Side-chain swaps in a minibinder against a flavin reductase-like protein

A leucine at the end of a strand marks the binding site on the target, a flavin reductase-like domain-containing protein from Devosiaceae. A 90-residue minibinder pairs its own fourth strand with that strand through backbone hydrogen bonds.

Target sequence: MSQVGFSVTIVATDGVAGRDGMAVSSMSSVSADGPKPTLLICLNERSRVTPKLLANAQFSVNLLANGDEPIADLFAGRCGGVAETWFDRERWTPGAALDVPVLAPTLASFECSVLQTHFIGTHHLVVGAVEAVHASLFGAPLLHAQRRYQSLAS

Starting binder sequence: MSAFSFMFVFDGDNVVKMYPEDASKEELRFQLRFMKRLKRNYKRVVRNGRQKNTVVMRLYDLETGEELPPERSLRVYNAIIRFLERRLRQ

In silico complex, binder last:
Amino acid sequence: MSQVGFSVTIVATDGVAGRDGMAVSSMSSVSADGPKPTLLICLNERSRVTPKLLANAQFSVNLLANGDEPIADLFAGRCGGVAETWFDRERWTPGAALDVPVLAPTLASFECSVLQTHFIGTHHLVVGAVEAVHASLFGAPLLHAQRRYQSLAS
Amino acid sequence: MSAFSFMFVFDGDNVVKMYPEDASKEELRFQLRFMKRLKRNYKRVVRNGRQKNTVVMRLYDLETGEELPPERSLRVYNAIIRFLERRLRQ
């Protein structure tokens, strides 16, 4: 393999500031030192989702499976429309631990409460405490490499 | 390496492969502790209902979209744990 792809990821939130979500190309490191694992996401300060997520103080991280390309395109803003209409009830459910949209089933989803935030340059680093995990069997990740979606070749 | 970056490939109720393939023993020990914790938490929730400050992993069959029944979920946890223990002995 001459390239390493990143999992296509949807970050979604709901709460006092409303429901919204966006595709991102990365999720970083989790510590399991405390009572709850943590994960890190980076949000551009100019993203529509960022102020809502910070105000709601909760979010989901949804790792897409192969075959979820239409969802990836929708949350990347490639299809137009308003974000409220993107949360198809056939695919999105309220979380088990938090009132956040969860894409289940997909490869994996994490319900997170905001633990810390740091503003650096043009981005907010958001540390989330993982409150619930949804994981699926028999799927392959949807990968994002070189500005295209790819799946692992067999 | 985070606890959520590992992927396990199943053949029936057995794990036959893991990604990344080159995980260090330290990473494997971390993942093993985490999976044992998730298994304990799952068993408690099945028995007693949701508990505060308890991270629970729910498992789904991606083809059907259904959450696995408890006996099937425990087999998945056990398969992952057995695989990690074998890797640590190598």

All structures and changes in binding described here are computed predictions, not measurements. Each trial makes one or more swaps in the binder and compares the variant with the baseline, the best design so far.

Trial 1 makes Ser2→Met/Leu59→Tyr. Ser2, in the first strand, rests on target Ser29, while Leu59, in the fourth, grazes target Ala135. The predicted affinity of this variant trails that of the baseline, and both swaps are dropped. No reliable bound arrangement emerges, and neither swap can be blamed alone.

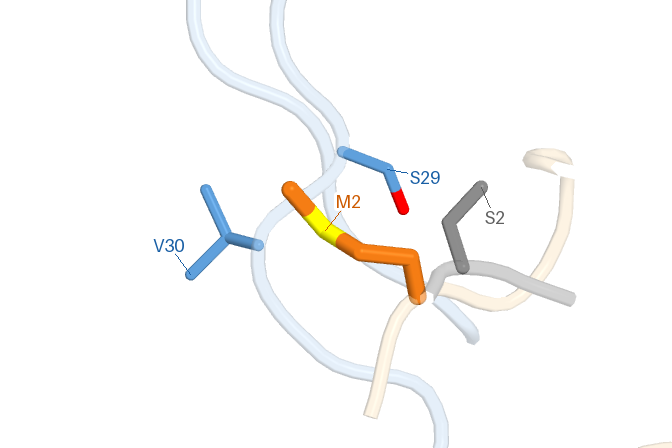
Ser2→Met near target Ser29 and Val30, with the old side chain gray, the new one orange and target residues blue. In every panel, a dashed line is a polar contact in that particular model; the text counts only contacts that most of the models share.

Trial 2 makes Arg37→Phe in the first helix, where the arginine hydrogen-bonds to the backbone of target Gly34 and Pro35. Introducing it lowers predicted affinity, so arginine stays. The variant cannot be placed on the target with confidence, perhaps because a bulky nonpolar ring suits this loop backbone poorly.

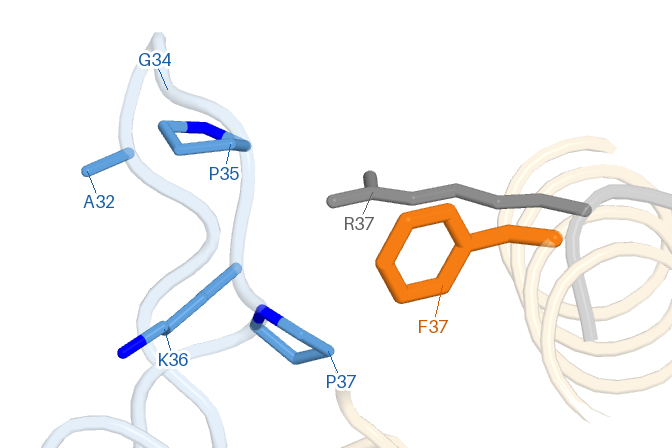
Arg37→Phe beside target Gly34, Pro35 and Lys36.

Trial 3 makes Leu62→Tyr in the loop after the fourth strand. The leucine touches target Pro105, Thr106 and Ser136 and shares a backbone hydrogen bond with target Leu137. With tyrosine in place, modelled binding is stronger, and the swap joins the baseline. The ring keeps those contacts and adds target Ala65, Phe138 and Leu142, probably filling space that leucine leaves open.

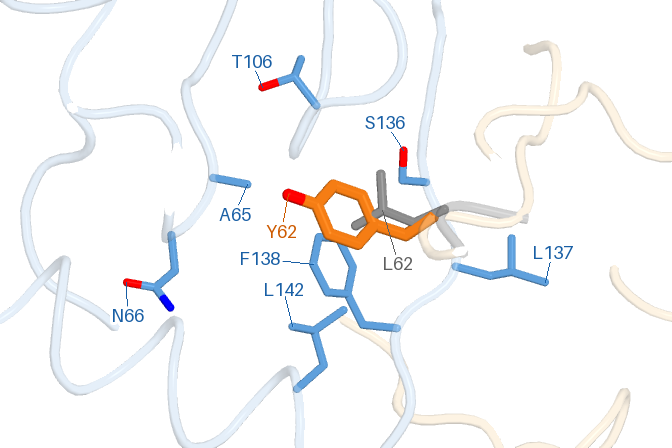
Leu62→Tyr among target Ala65, Thr106, Ser136, Phe138 and Leu142.

Trial 4 makes Arg58→Tyr in the fourth strand, where the arginine touches target Ala96 and pairs through its backbone with target Val133 and Ala135. With this swap, predicted binding improves, and it is carried forward. Tyrosine preserves these interactions and also lies against target His134, whose ring plausibly suits an aromatic neighbor.

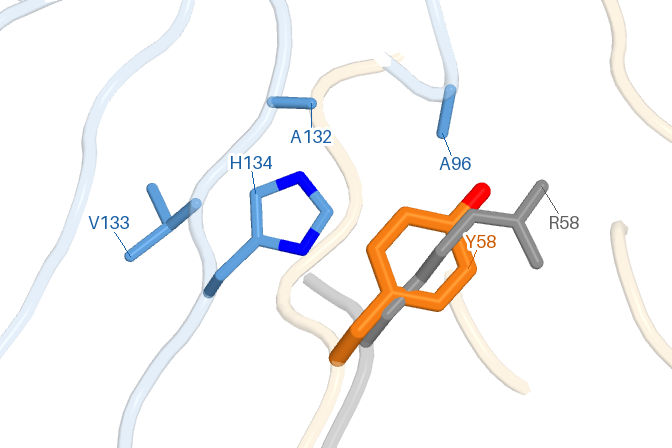
Arg58→Tyr with target Ala96, Val133 and His134.

Trial 5 makes Phe6→Glu/Val76→Ile. Phe6, in the second strand, has no lasting target contact, and Val76, in the second helix, meets target Leu137. In the model, the pair appears to leave the binder no better or worse at binding, and it is not kept. Glu6 likewise finds no steady partner and Ile76 meets the same leucine, which may explain the tie.

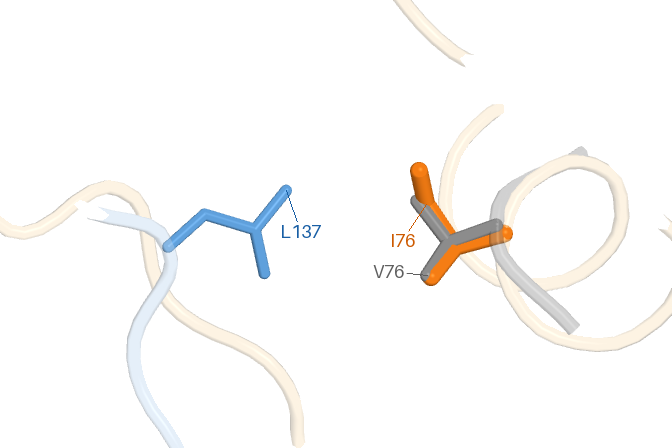
Val76→Ile beside target Leu137.

Trial 6 makes Ser2→Phe, replacing a serine that now only brushes target Ser29. The computed affinity conferred by phenylalanine exceeds that of the baseline, and the swap is adopted. The binder shifts on the target, and the ring settles against target Leu63, Leu107, Ala108 and Phe110. Covering this hydrophobic patch is the likely benefit, although new contacts from binder Met1, Phe4 and Met7 may contribute.

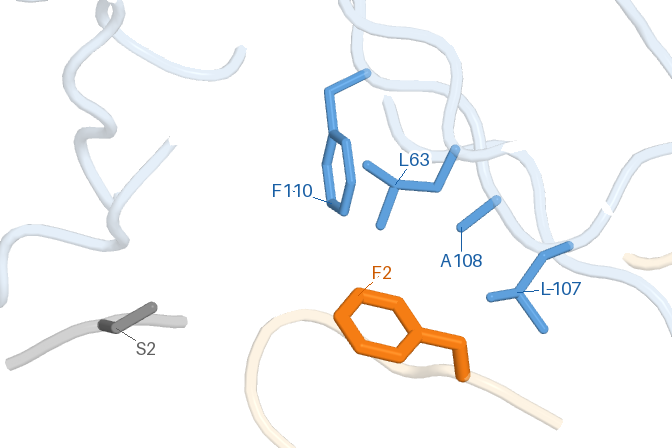
Ser2→Phe with target Leu63, Leu107, Ala108 and Phe110, the old binder overlaid on the new pose.

Trial 7 makes Val9→Met in the second strand, where valine touches target Pro141 and Leu142. Introducing methionine keeps predicted affinity about level, so valine stays. The new side chain has no persistent target contact, suggesting that those of valine are dispensable.

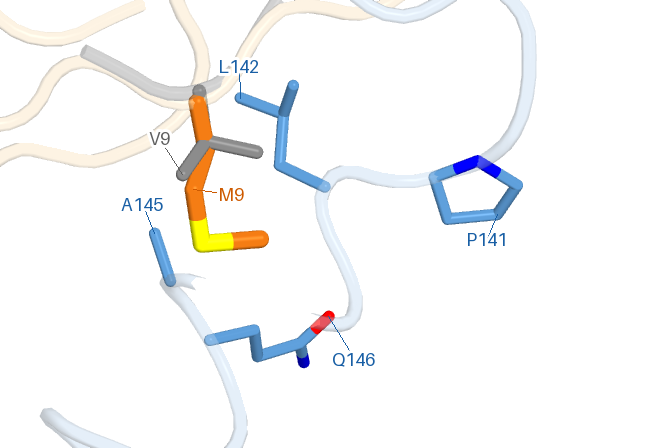
Val9→Met near target Pro141, Leu142, Ala145 and Gln146.

Trial 8 makes Tyr19→Phe in the third strand, where tyrosine lies against target Ala145 and Tyr149. With phenylalanine in place, modelled binding is about the same as for the baseline, which stands. The ring touches target Gln146 and Tyr149, and the missing hydroxyl seems to matter little.

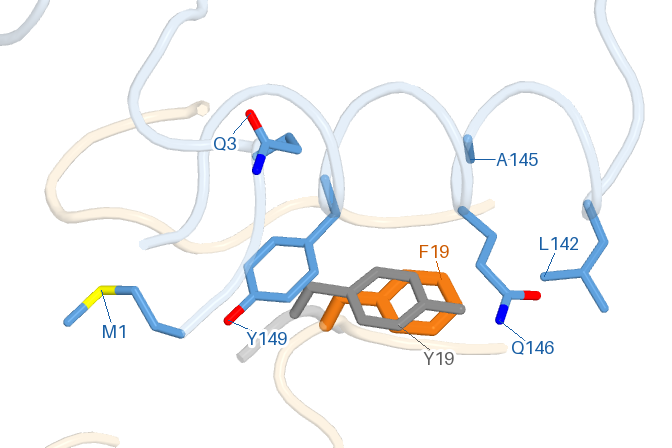
Tyr19→Phe near target Ala145, Gln146 and Tyr149.

Trial 9 makes Phe30→Tyr in the first helix, at a ring that skims target Ala32. With this swap, predicted binding holds steady, and the baseline is unchanged. Tyrosine only grazes target Ser31 and Pro37, so neither ring appears to offer much grip.

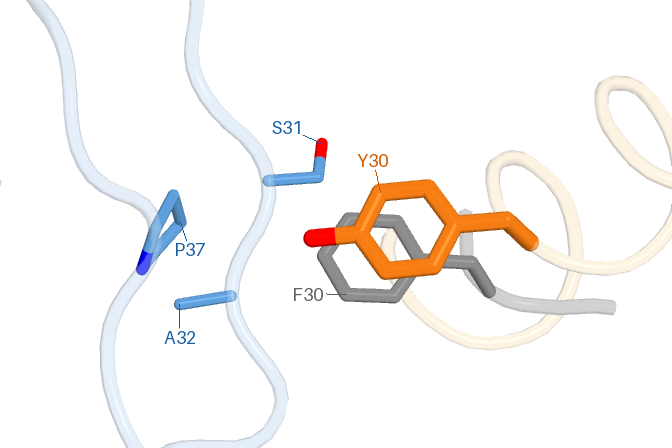
Phe30→Tyr near target Ser31, Ala32 and Pro37.

Trial 10 makes Val9→Pro, again replacing the valine that touches target Pro141 and Leu142. In the model, proline appears to leave the binder far worse at binding, and it is rejected. The binder shifts, Pro9 just reaches target Phe138 and Gly139, and binder Phe2 loses target Leu63 and Leu107. Since methionine is tolerated here, the likely cause lies in the backbone: proline lacks an amide hydrogen and fits poorly into a regular strand.

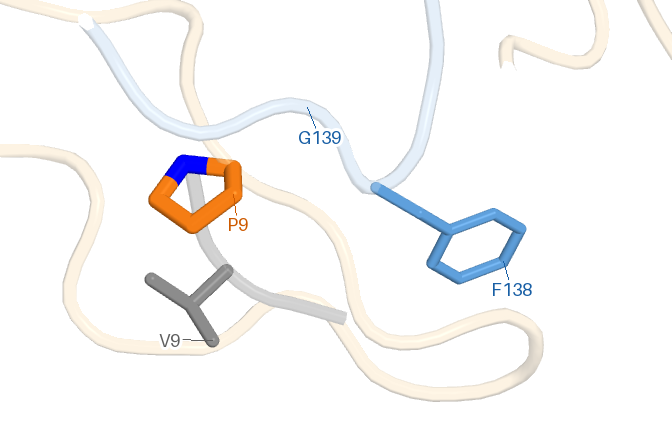
Val9→Pro near target Phe138 and Gly139, the old binder overlaid on the new pose.

Trial 11 makes Leu59→Phe, at the fourth-strand leucine that grazes target Ala135. The predicted affinity conferred by phenylalanine roughly equals that of the baseline, so leucine stays. The ring makes the same glancing contact, and its extra bulk apparently buys nothing.

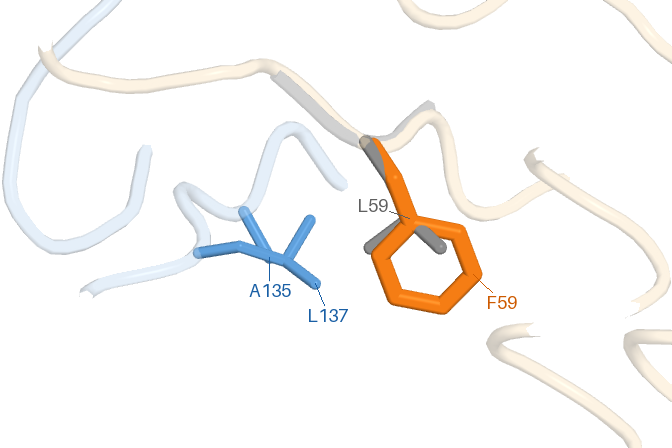
Leu59→Phe near target Ala135 and Leu137.

Trial 12 makes Tyr62→Phe, removing the hydroxyl from a residue that touches target Ala65, Pro105, Thr106, Ser136 and Phe138. Introducing this swap lowers computed affinity, and tyrosine is retained. Phenylalanine keeps most contacts but trades target Phe138 for Gly139, while binder Met7, Val9 and Phe10 also lose contacts. The hydroxyl may help seat the loop, although no hydrogen bond from it is seen.

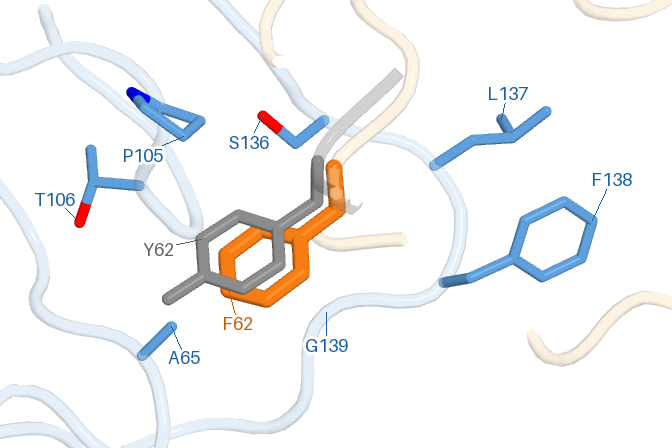
Tyr62→Phe among target Ala65, Pro105, Thr106, Phe138 and Gly139.

Trial 13 makes Leu59→Lys, where leucine has only its light touch on target Ala135. With lysine in place, predicted binding is far weaker than for the baseline, and the swap is discarded. There is no dependable complex to inspect. Given that phenylalanine is tolerated, a charge here may disturb nonpolar packing that supports the pairing strand.

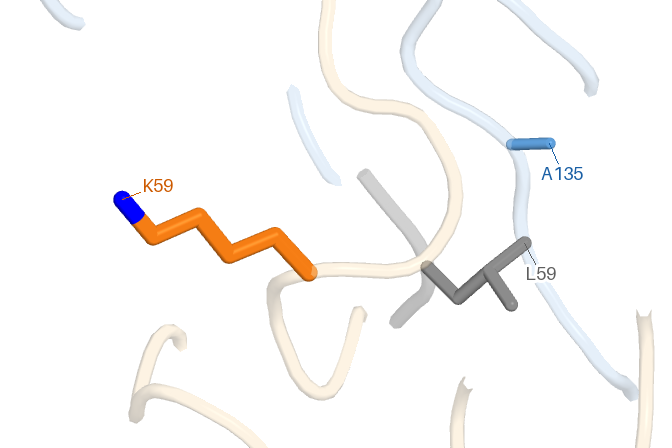
Leu59→Lys near target Ala135, the variant overlaid on the earlier design's pose.

Trial 14 makes Phe30→Gln/Phe34→Leu in the first helix, where Phe30 skims target Ala32 and Phe34 rests on target Pro37. With the pair, modelled binding improves, and both swaps enter the baseline. Gln30 brushes target Asp33, and Leu34 lightly meets target Ala32 and Pro37. Elsewhere, binder Phe4 trades target Ser29 for Val130 and Val133, and binder Phe2 trades target Ala108 and Phe110 for Phe138. Smaller helix side chains may let these rings seat better, but neither swap can be credited alone.

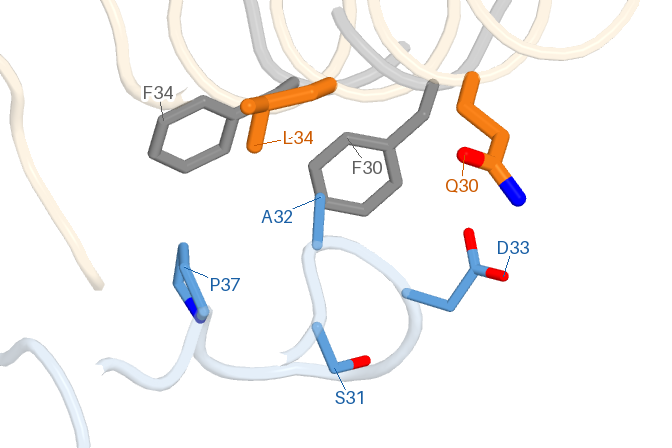
Phe30→Gln/Phe34→Leu beside target Ser31, Ala32, Asp33 and Pro37.

Trial 15 makes Leu68→Ala, at a loop residue that leans on target Leu137. In the model, alanine appears to leave the binder much worse at binding, so leucine stays. The short side chain scarcely reaches target Leu137, and binder Phe2 and Met7 lose target Phe138. Binder Arg72 now touches that target leucine but seems a poor substitute for the lost hydrophobic cover.

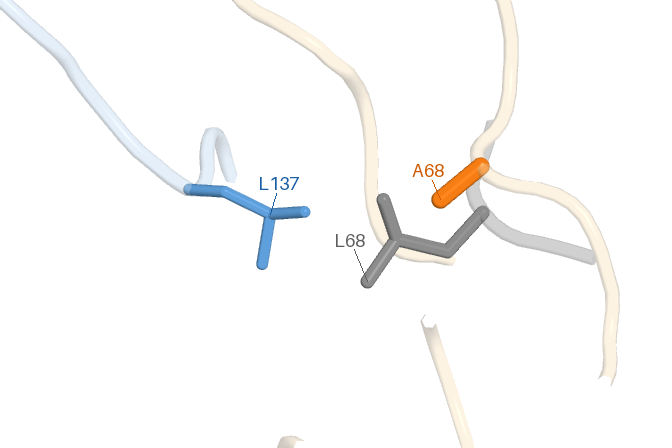
Leu68→Ala beside target Leu137.

Trial 16 makes Arg33→Gln in the first helix, where the arginine forms a salt bridge with target Asp33. The expected affinity conferred by glutamine about matches that of the baseline, which is kept. Glutamine has no stable target contact, so the bridge probably adds little, as is common when water competes for charged groups.

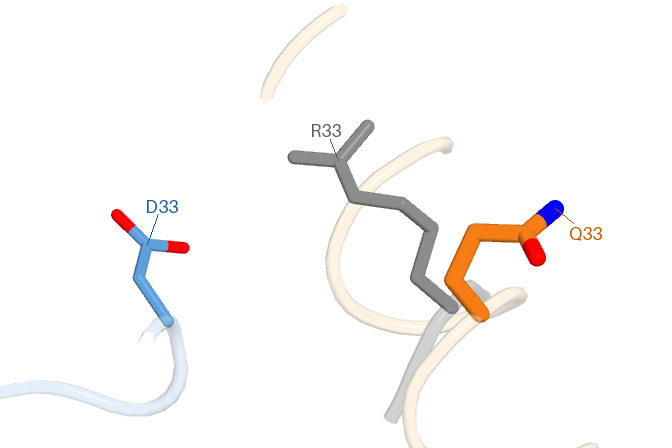
Arg33→Gln near target Asp33.

Trial 17 makes Arg37→Ser, at an arginine that by now only grazes target Gly34 and Pro35. Introducing serine keeps predicted affinity about the same, and the swap is not adopted. Serine makes no lasting contact. The earlier loss with phenylalanine may therefore reflect the added ring more than the missing arginine, though the two baselines differ.

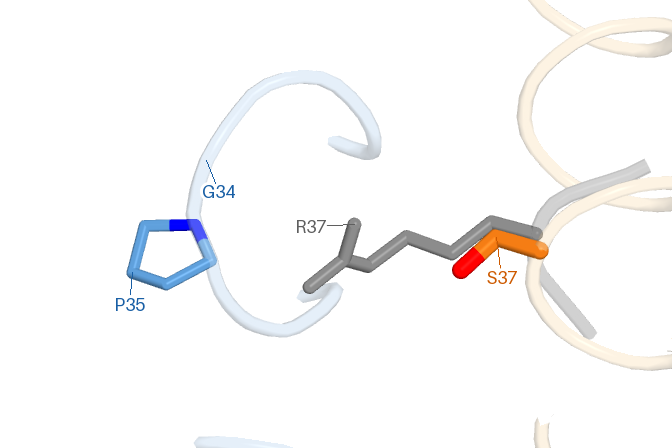
Arg37→Ser near target Gly34 and Pro35.

The best design overall carries Ser2→Phe/Phe30→Gln/Phe34→Leu/Arg58→Tyr/Leu62→Tyr. It is predicted to bind far better than the starting binder, and its interface is modelled with confidence.

Final binder sequence: MFAFSFMFVFDGDNVVKMYPEDASKEELRQQLRLMKRLKRNYKRVVRNGRQKNTVVMYLYDYETGEELPPERSLRVYNAIIRFLERRLRQ

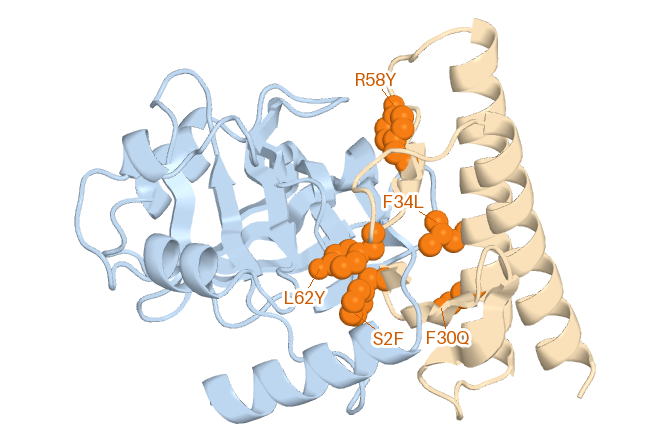
The final complex, with the target pale blue, the binder pale orange and side chains that differ from the start as orange spheres.

The predictions favor a binder whose residues 56, 58, 60 and 62 pair through their backbones with target Val133, Ala135 and Leu137. Along this stretch they favor tyrosine at 58, against target His134, and tyrosine over both leucine and phenylalanine at 62. Target Leu137 appears to need hydrophobic cover, supplied by binder Leu68 together with Phe10, Leu59 and Val76. An aromatic ring at binder position 2 suits the patch around target Leu63 and Leu107, while glutamine at 30 and leucine at 34, taken together, are preferred to two phenylalanines.

The swaps to avoid in the binder, by these predictions, are proline at 9, lysine at 59, alanine at 68 and, less severely, phenylalanine at 37. The charges at binder positions 33 and 37 each seem optional, so the predicted interface rests mainly on strand pairing and the nonpolar packing around it.